Student: The target is the HsdS protein of Helicobacter pylori: MSEWQTFCLKDLGKIVGGATPPTNNPKNYGNKIAWITPKDLSTLQGRYIKKGSRSISRLGFKSCSCALLPKHAILFSSRAPIGYVAIAKKRLCTNQGFKSIIPNKKIYFEFLYYLLKYHKDNISNIGGGTTFKKFQGLL

The starting antibody Fv, numbered sequentially along each chain, is: VH: EVKLVESGEGLVKPGGSLKLSCAASGFGSLILLESWVRQTPEKRLDWVAYIKLLGMNKYYADTVKGRFTISRDNARNTLYLQMSSLKSEDTAMYYCTRGLYDPKKGLSEVWGTGTTVTVSS VL: DIVMTQSQKFMSTSVGDRVSVTCKASQNVKKYVAWYQQKSGQSPKVVIYSASTRLSGVPDRFTGSGSGTDFTLTISNVQSEDLAEYFCHQRYSKPRTFGGGTKLEIK

A model of the two together, with the target as the first chain:
Amino acid sequence: MSEWQTFCLKDLGKIVGGATPPTNNPKNYGNKIAWITPKDLSTLQGRYIKKGSRSISRLGFKSCSCALLPKHAILFSSRAPIGYVAIAKKRLCTNQGFKSIIPNKKIYFEFLYYLLKYHKDNISNIGGGTTFKKFQGLL
Amino acid sequence: EVKLVESGEGLVKPGGSLKLSCAASGFGSLILLESWVRQTPEKRLDWVAYIKLLGMNKYYADTVKGRFTISRDNARNTLYLQMSSLKSEDTAMYYCTRGLYDPKKGLSEVWGTGTTVTVSS
Amino acid sequence: DIVMTQSQKFMSTSVGDRVSVTCKASQNVKKYVAWYQQKSGQSPKVVIYSASTRLSGVPDRFTGSGSGTDFTLTISNVQSEDLAEYFCHQRYSKPRTFGGGTKLEIK
């Protein structure tokens, strides 16, 4: 119980990147699939996000390497800027400015949200384990 | 502010079973640990079981091992204690607790208001 | 099991005084001791962890000390609101165990 505990974030879930459909084809954009950008998180009130300022079409989704994130996936902005965090309120996808985590069945999704939120300024690689040294005094 | 409320109080005979629940309300926080702690009529405090939320490791006091099961429903954010083969010495007020972390306030610990279990013939 | 012994079950003091609640572990628990305060009709509340670290919001008149087997909670400049029962608790070894409690009365 006196030892520091180290843990990699990849052990808490599947890490998933996003994509952007080619912008030179306006048919890739529409009102079909929620598509989140870091700008959408910059004004977010609270911890859950349902949709962004615009969505992508089925054609847009198929035109790039987007992945459809399930409800309760954790969105983490990985550039422009680093460190916005949100919980998916429904199925949605993101642009490439994210490295999102789909929690495994044993992890509480809000635990993962707060873990990332509280350590966002020190995260340059989602796989880091430094978070848990600060908690030894309670455990 | 997190508030914890236990439920499932009861009067049972020796050998009986009972399931306790702990519901949370208020703003969320980083939960490091959840526990069941009991206080006997003589005011003695006994920890019963806990879960570390990182890894979901479960730990039991020897006096309850094999009879009690701690579990958690992540979707409902609810903690449970399934009790079986109850004995008179299990009579107590049962509390759920959370060990929490916040970068500004540091570590904290929240207790529920308690729920009564009475084991008596 | 590690037994936590609080040899004084009852202590009486006056406002403004200094009082020390002691706790002895049957085995070395290093610094992994917490102190709890329980006021009548309320659930317990942790005030000190890791032997000497106060939780946020706990007055600095509460100090914890000790390591190994001997631990002390000291309350200086005792106030009427400090009327409570105080428990030590070891978090070093499973099962985690509590002391029997010390009830502090304020005159």
């Amino acid at each position: 119980m006196s030892e520091w505990q180290t843990f990699c974030l990849k052990d808490l879930g599947k890490i998933v990147g996003g994509a952007t459909p080619p912008t030179n084809n306006p048919k890739n954009y529409g009102n079909k699939i929620a598509w989140i950008t870091p700008k959408d998180l910059s004004t977010l009130q609270g911890r859950y996000i349902k949709k962004g300022s615009r969505s992508i079409s089925r054609l847009g989704f198929k035109s790039c390497s987007c992945a459809l994130l399930p409800k309760h996936a954790i969105l983490f902005s990985s550039r422009a800027p680093i460190g916005y965090v949100a919980i998916a309120k429904k199925r949605l996808c993101t642009n490439q400015g994210f490295k999102s985590i789909i929690p495994n069945k044993k992890i509480y999704f809000e635990f993962l949200y707060y873990l990332l939120k509280y350590h966002k300024d020190n995260i340059s690689n989602i796989g880091g384990g430094t978070t848990f040294k600060k908690f030894q005094g309670l455990l | 502010e997190v508030k914890l409320v236990e439920s499932g109080e009861g009067l049972v005979k020796p050998g009986g079973s009972l399931k306790l629940s702990c519901a949370a309300s208020g703003f969320g926080s980083l939960i490091l640990l959840e526990s069941w702690v009991r206080q006997t009529p003589e005011k003695r405090l006994d920890w019963v079981a806990y879960i570390k939320l990182l890894g979901m490791n479960k730990y039991y006091a020897d006096t309850v091992k094999g009879r009690f099961t701690i579990s958690r429903d992540n979707a409902r954010n609810t903690l449970y204690l399934q009790m079986s083969s109850l004995k008179s010495e299990d009579t107590a007020m049962y509390y759920c607790t959370r060990g929490l972390y916040d970068p500004k306030k540091g570590l904290s610990e929240v207790w529920g208001t308690g729920t009564t279990v009475t084991v008596s013939s | 099991d590690i037994v936590m012994t609080q040899s004084q079950k009852f202590m009486s003091t006056s406002v403004g005084d200094r009082v020390s609640v002691t706790c002895k572990a049957s085995q070395n628990v290093k610094k992994y001791v917490a102190w709890y305060q329980q006021k009548s009709g309320q659930s317990p509340k942790v005030v000190i962890y890791s032997a000497s670290t106060r939780l946020s919001g706990v007055p600095d008149r509460f100090t914890g000390s000790g390591s190994g087997t001997d631990f002390t909670l000291t309350i200086s400049n005792v106030q009427s609101e400090d009327l409570a029962e105080y428990f030590c608790h070891q978090r070093y070894s499973k099962p985690r165990t509590f002391g029997g409690g010390t009830k502090l009365e304020i005159k």

Tutor: Every structure and outcome here reflects a computed prediction of the interface rather than a laboratory measurement.

Student: What happens with lysine in place of VH Tyr101?

Tutor: That candidate is predicted to bind far worse. The tyrosine, in CDR-H3, rests against target Tyr118 and Phe135, whereas the lysine version cannot be placed reliably. A flexible, charged side chain probably makes a poor substitute for a ring among these aromatics. The starting design remains the incumbent.

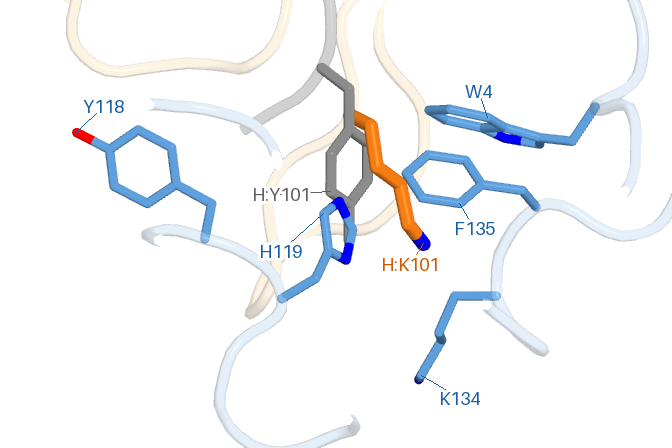
Lysine (orange) in place of VH Tyr101 (gray), with target residues in blue, including Tyr118 and Phe135. Each close-up shows one of several predicted models, with close polar atoms joined by dashes; the text counts only contacts that most of the models share.

Student: And valine in place of VH Pro103?

Tutor: Predicted affinity is about the same, so proline stays. Either residue lies against target Tyr118, suggesting that this CDR-H3 contact doesn't depend on proline's ring.

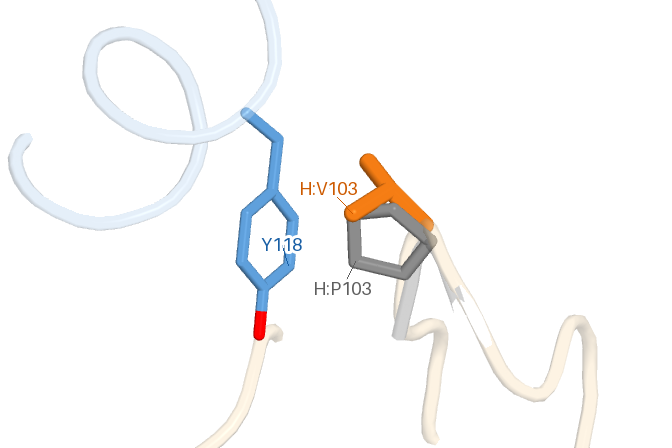
Valine in place of VH Pro103, beside target Tyr118.

Student: How about histidine in place of VH Leu54?

Tutor: It is expected to hurt badly, and the incumbent stands. This CDR-H2 leucine nestles against target Phe7 and Phe111. With histidine no dependable binding arrangement emerges, perhaps because its polar nitrogens find no partners on that greasy patch.

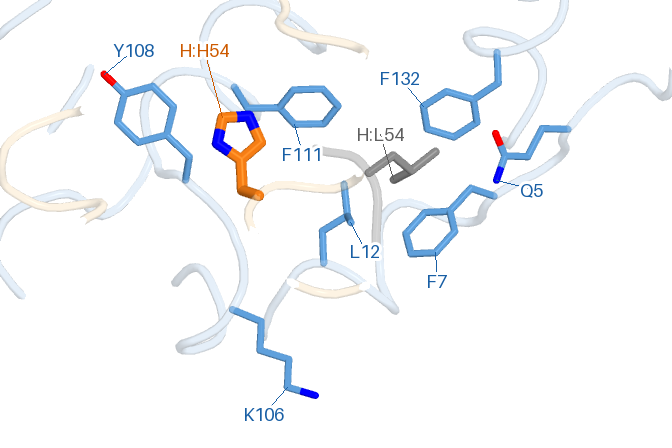
Histidine in place of VH Leu54, overlaid on the earlier pose near target Phe7 and Phe111.

Student: What about lysine in place of VH Gly99, together with tyrosine in place of VH Leu107?

Tutor: The pair is predicted to destabilize the complex and is dropped. In the incumbent's CDR-H3, VH Gly99 has no consistent target contact, while VH Leu107 meets target Gly137 and Leu138. The candidate's placement is uncertain, and this comparison alone cannot assign the blame.

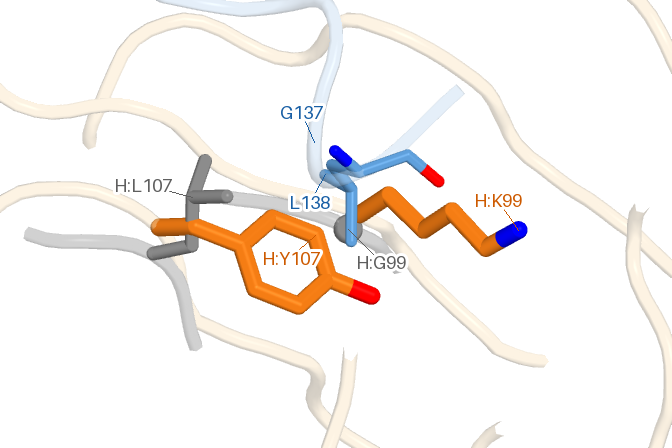
Lysine in place of VH Gly99 and tyrosine in place of VH Leu107, overlaid on the earlier pose near target Gly137 and Leu138.

Student: What does leucine in place of VH Gly28 do?

Tutor: It is expected to make little difference, so glycine stays. The backbone hydrogen bond from this CDR-H1 position switches from target Tyr114 to Tyr118. Contacts appear elsewhere too, including VH Met56 against target Tyr108, but bring no evident benefit.

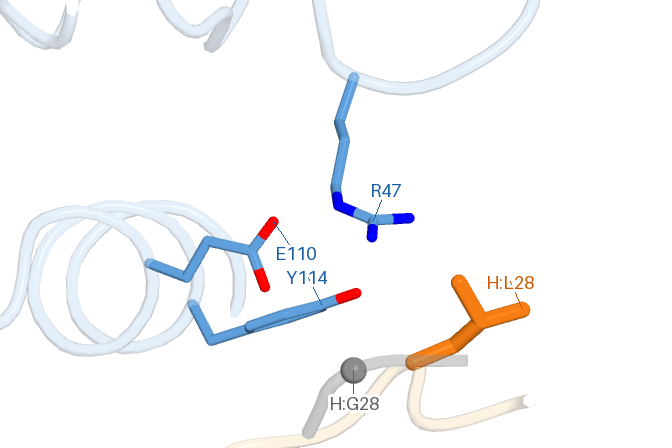
Leucine in place of VH Gly28, near target Arg47, Glu110 and Tyr114.

Student: And tyrosine in place of VH Leu107 by itself?

Tutor: This candidate is predicted to bind better and becomes the incumbent. Tyrosine keeps the contact with target Leu138 but loses Gly137, so the contacts don't explain the gain. The result does point to VH Lys99 as the likely problem in the earlier pair, possibly by crowding the loop.

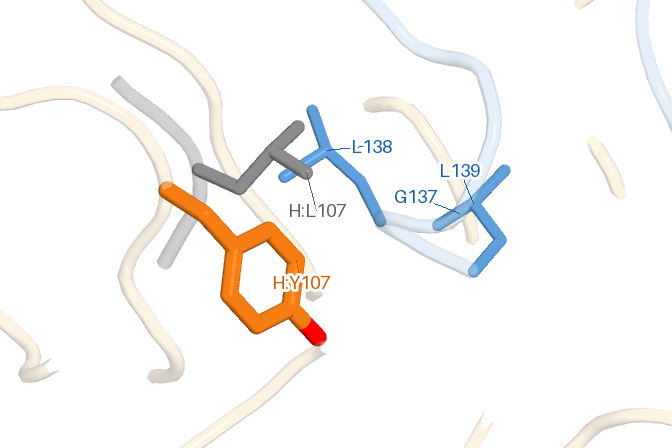
Tyrosine in place of VH Leu107, near target Gly137, Leu138 and Leu139.

Student: What about aspartate in place of VH Gly55, with lysine in place of VL Arg91?

Tutor: Together they are predicted to stabilize the complex, and both join the incumbent. Glycine had no lasting contact, but VH Asp55 in CDR-H2 makes a backbone hydrogen bond to target Lys106, and neighbouring VH Met56 gains target Ile107. In CDR-L3, the arginine's hydrogen bond to the backbone of target Leu138 gives way to a lysine that only grazes Leu139. Neither mutation can be credited separately.

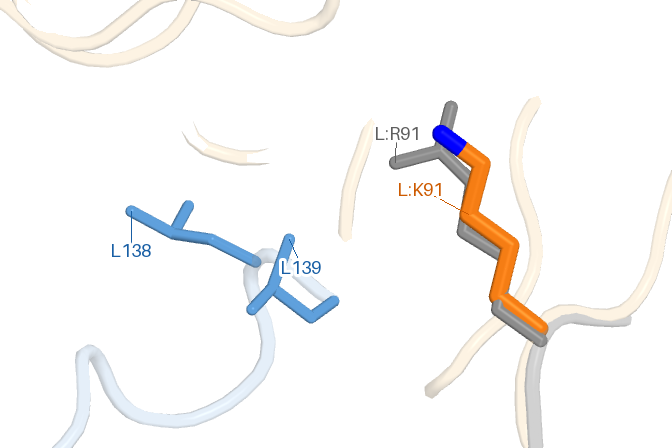
Lysine in place of VL Arg91, near target Leu138 and Leu139.

Student: How does methionine in place of VH Leu30 fare?

Tutor: It is predicted to bind about as well, so leucine is retained. Both reach from CDR-H1 to the target's helical residues Phe111, Tyr114 and Tyr118, with methionine trading Phe135 for Leu115. This hydrophobic surface seems to accept either similarly sized nonpolar side chain.

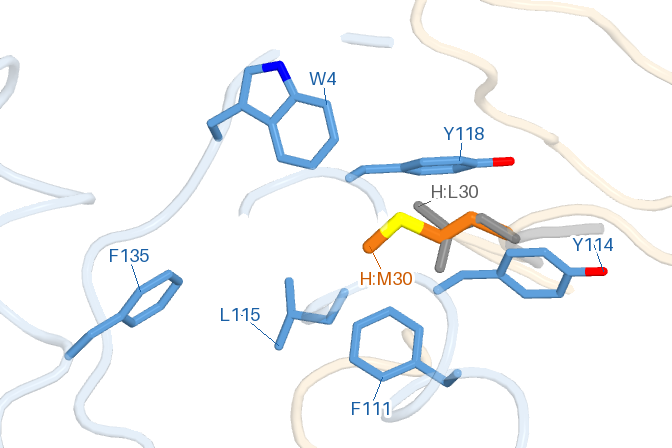
Methionine in place of VH Leu30, among target Phe111, Tyr114, Leu115, Tyr118 and Phe135.

Student: And phenylalanine in place of VH Tyr101, plus asparagine in place of VL Tyr32?

Tutor: Predicted affinity hardly moves, and neither is kept. Phenylalanine holds on to target Phe135, though not Leu138. In CDR-L1, VL Tyr32 hydrogen-bonds to target Glu3 and leans on Gly137, while asparagine merely brushes Gly137. Apparently neither tyrosine's hydroxyl is essential.

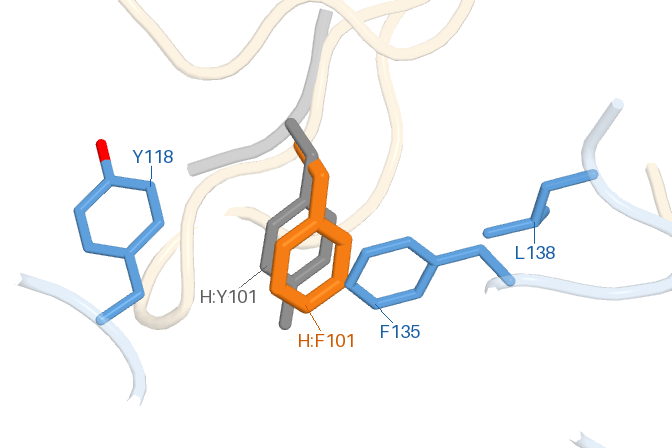
Phenylalanine in place of VH Tyr101, near target Tyr118, Phe135 and Leu138.

Student: What comes of threonine in place of VH Leu53?

Tutor: Predicted affinity is lower, so the incumbent holds. The CDR-H2 leucine sits against target Tyr108 and Phe111, which the shorter, more polar threonine scarcely reaches. The binder shifts, gaining hydrogen bonds to target Tyr108 but losing, among other contacts, VH Leu54 against target Phe7. Leucine's nonpolar reach may help seat the loop.

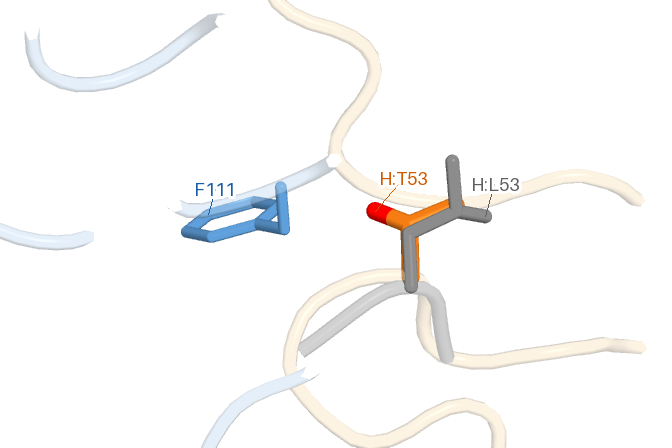
Threonine in place of VH Leu53 near target Phe111, with the old binder overlaid on the new pose.

Student: What about phenylalanine in place of VH Leu54?

Tutor: That mutation is expected to help, and it enters the incumbent. The partners are still target Phe7 and Phe111, but a larger nonpolar ring plausibly fits against them more fully. Given the histidine result, hydrophobicity seems to matter more than simply having a ring.

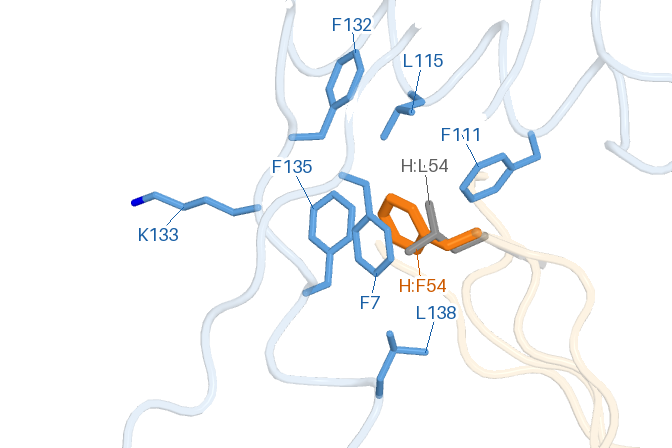
Phenylalanine in place of VH Leu54, with target residues including Phe7 and Phe111.

Student: And tyrosine in place of VH Leu53, with phenylalanine in place of VH Tyr107?

Tutor: This combination is predicted to bind worse and is set aside. VH Tyr53 keeps target Phe111 but loses Tyr108. VH Phe107 touches target Leu138, whereas the incumbent's tyrosine now has no steady partner. The binder also moves, and VH Met56 loses target Lys106 and Ile107. A bulky ring may fit poorly at VH position 53, though the two effects aren't separated.

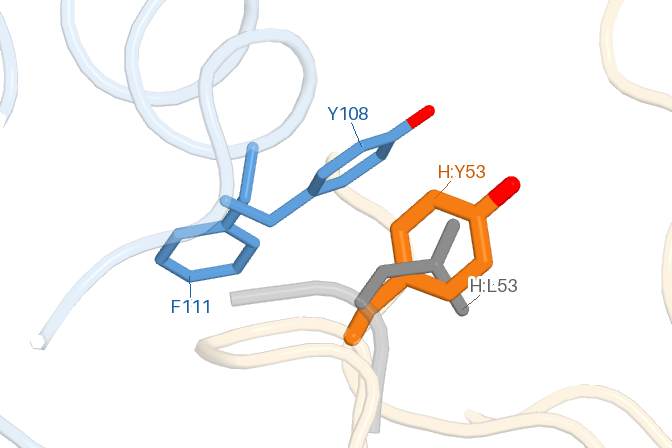
Tyrosine in place of VH Leu53 near target Tyr108 and Phe111, with the old binder overlaid on the new pose.

Student: What happens with proline in place of VH Leu30 and methionine in place of VH Pro103?

Tutor: They are predicted to destabilize the complex severely, so neither is adopted. VH Leu30 contacts target Phe111, Tyr114, Leu115, Tyr118 and Phe135, and VH Pro103 meets target Tyr118. The candidate has no trustworthy pose. Proline could remove much of that packing and distort CDR-H1, but the methionine may contribute too.

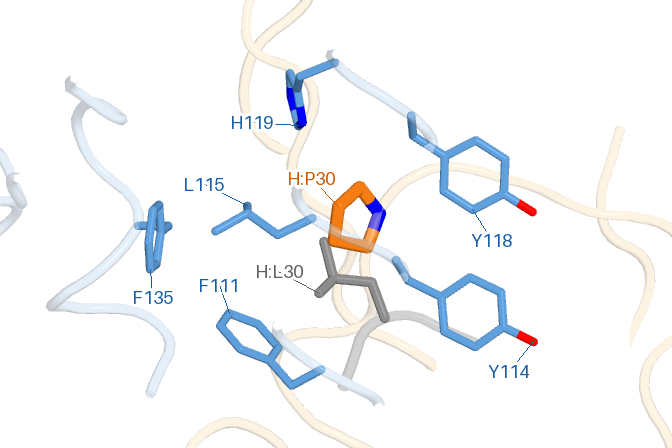
Proline in place of VH Leu30, among target Phe111, Tyr114, Leu115, Tyr118 and Phe135.

Student: How about serine in place of VL Pro95?

Tutor: It is expected neither to help nor to hurt, and proline stays. Neither residue at this CDR-L3 position consistently touches the target, which fits the outcome.

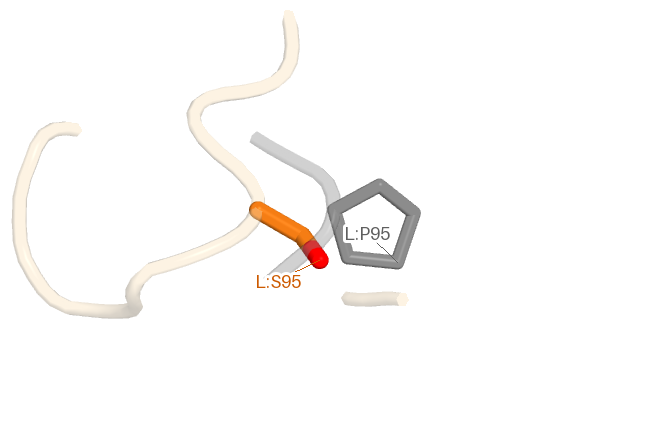
Serine in place of VL Pro95, with no target residue near enough to draw.

Student: And tryptophan in place of VH Tyr101?

Tutor: Predicted binding is essentially unchanged, leaving the incumbent in place. The tyrosine now contacts target Phe135, and tryptophan adds Trp4 and Tyr118. There seems to be room for a larger aromatic, but no reward for its extra contacts.

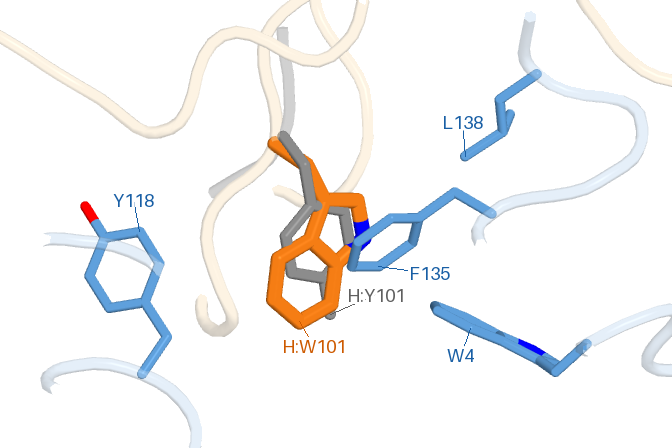
Tryptophan in place of VH Tyr101, near target Trp4, Tyr118 and Phe135.

Student: What about phenylalanine in place of VH Leu32, with isoleucine in place of VH Tyr101?

Tutor: Predicted affinity is far lower, and the pair is rejected. In CDR-H1, phenylalanine keeps leucine's partners, target Phe135 and Leu138. Isoleucine retains target Phe135 and adds Trp4, while framework VH Asn74 loses its hydrogen bond to the backbone of target Lys106. These modest changes don't explain so large a drop. Crowding at VH position 32 and losing the ring at 101 are both possible causes.

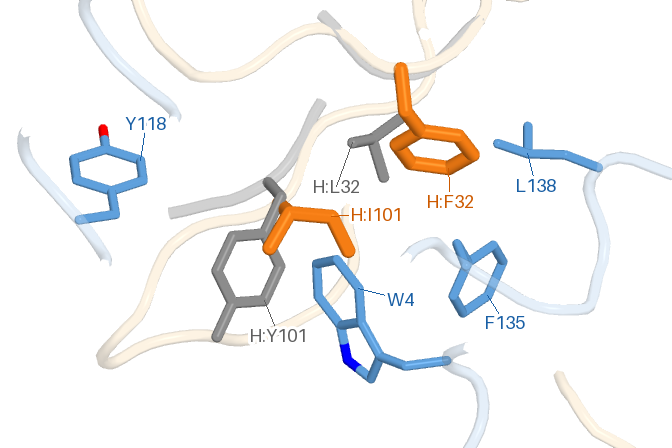
Phenylalanine in place of VH Leu32 and isoleucine in place of VH Tyr101, near target Trp4, Phe135 and Leu138.

Student: Which design comes out best overall?

Tutor: The incumbent carrying VH Phe54, VH Asp55, VH Tyr107 and VL Lys91, which is predicted to bind far better than the start, with a confidently modelled interface: VH: EVKLVESGEGLVKPGGSLKLSCAASGFGSLILLESWVRQTPEKRLDWVAYIKLFDMNKYYADTVKGRFTISRDNARNTLYLQMSSLKSEDTAMYYCTRGLYDPKKGYSEVWGTGTTVTVSS VL: DIVMTQSQKFMSTSVGDRVSVTCKASQNVKKYVAWYQQKSGQSPKVVIYSASTRLSGVPDRFTGSGSGTDFTLTISNVQSEDLAEYFCHQKYSKPRTFGGGTKLEIK

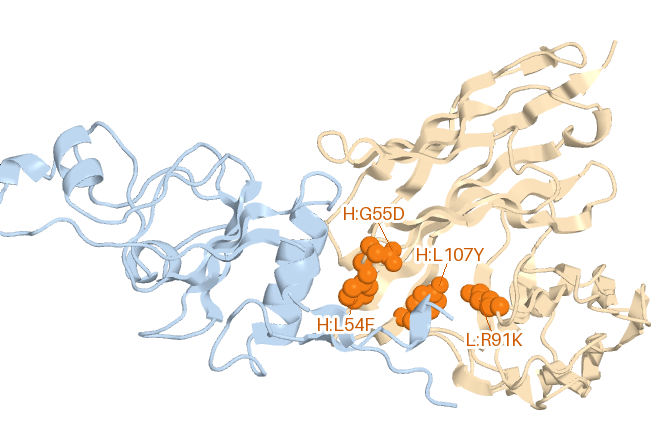
The final complex, with the target pale blue, the binder pale orange and side chains that differ from the start as orange spheres.

Student: So what does this target want from a binder?

Tutor: The predictions favor nonpolar VH side chains against its aromatic-rich surface. Leucine or methionine suits VH position 30, facing target Phe111, Tyr114 and Tyr118. Leucine suits VH 53, and phenylalanine is preferred at VH 54, against target Phe7 and Phe111. VH Leu32 and an aromatic at VH 101 cover target Phe135.

Around that core, hydrogen bonds link the VH Gly28 and Asp55 backbones to target Tyr114 and Lys106, and framework VH Asn74 and Asn77 to the target loop from Lys106 to Tyr108. The predictions also favor VH Tyr107, for unclear reasons, and VH Asp55 paired with VL Lys91.

They disfavor charged or more polar residues in the core, such as VH Lys101, His54 or Thr53. On the weaker evidence of paired mutations, they also argue against VH Lys99, VH Pro30, bulky rings at VH 32 or 53, and VH Ile101.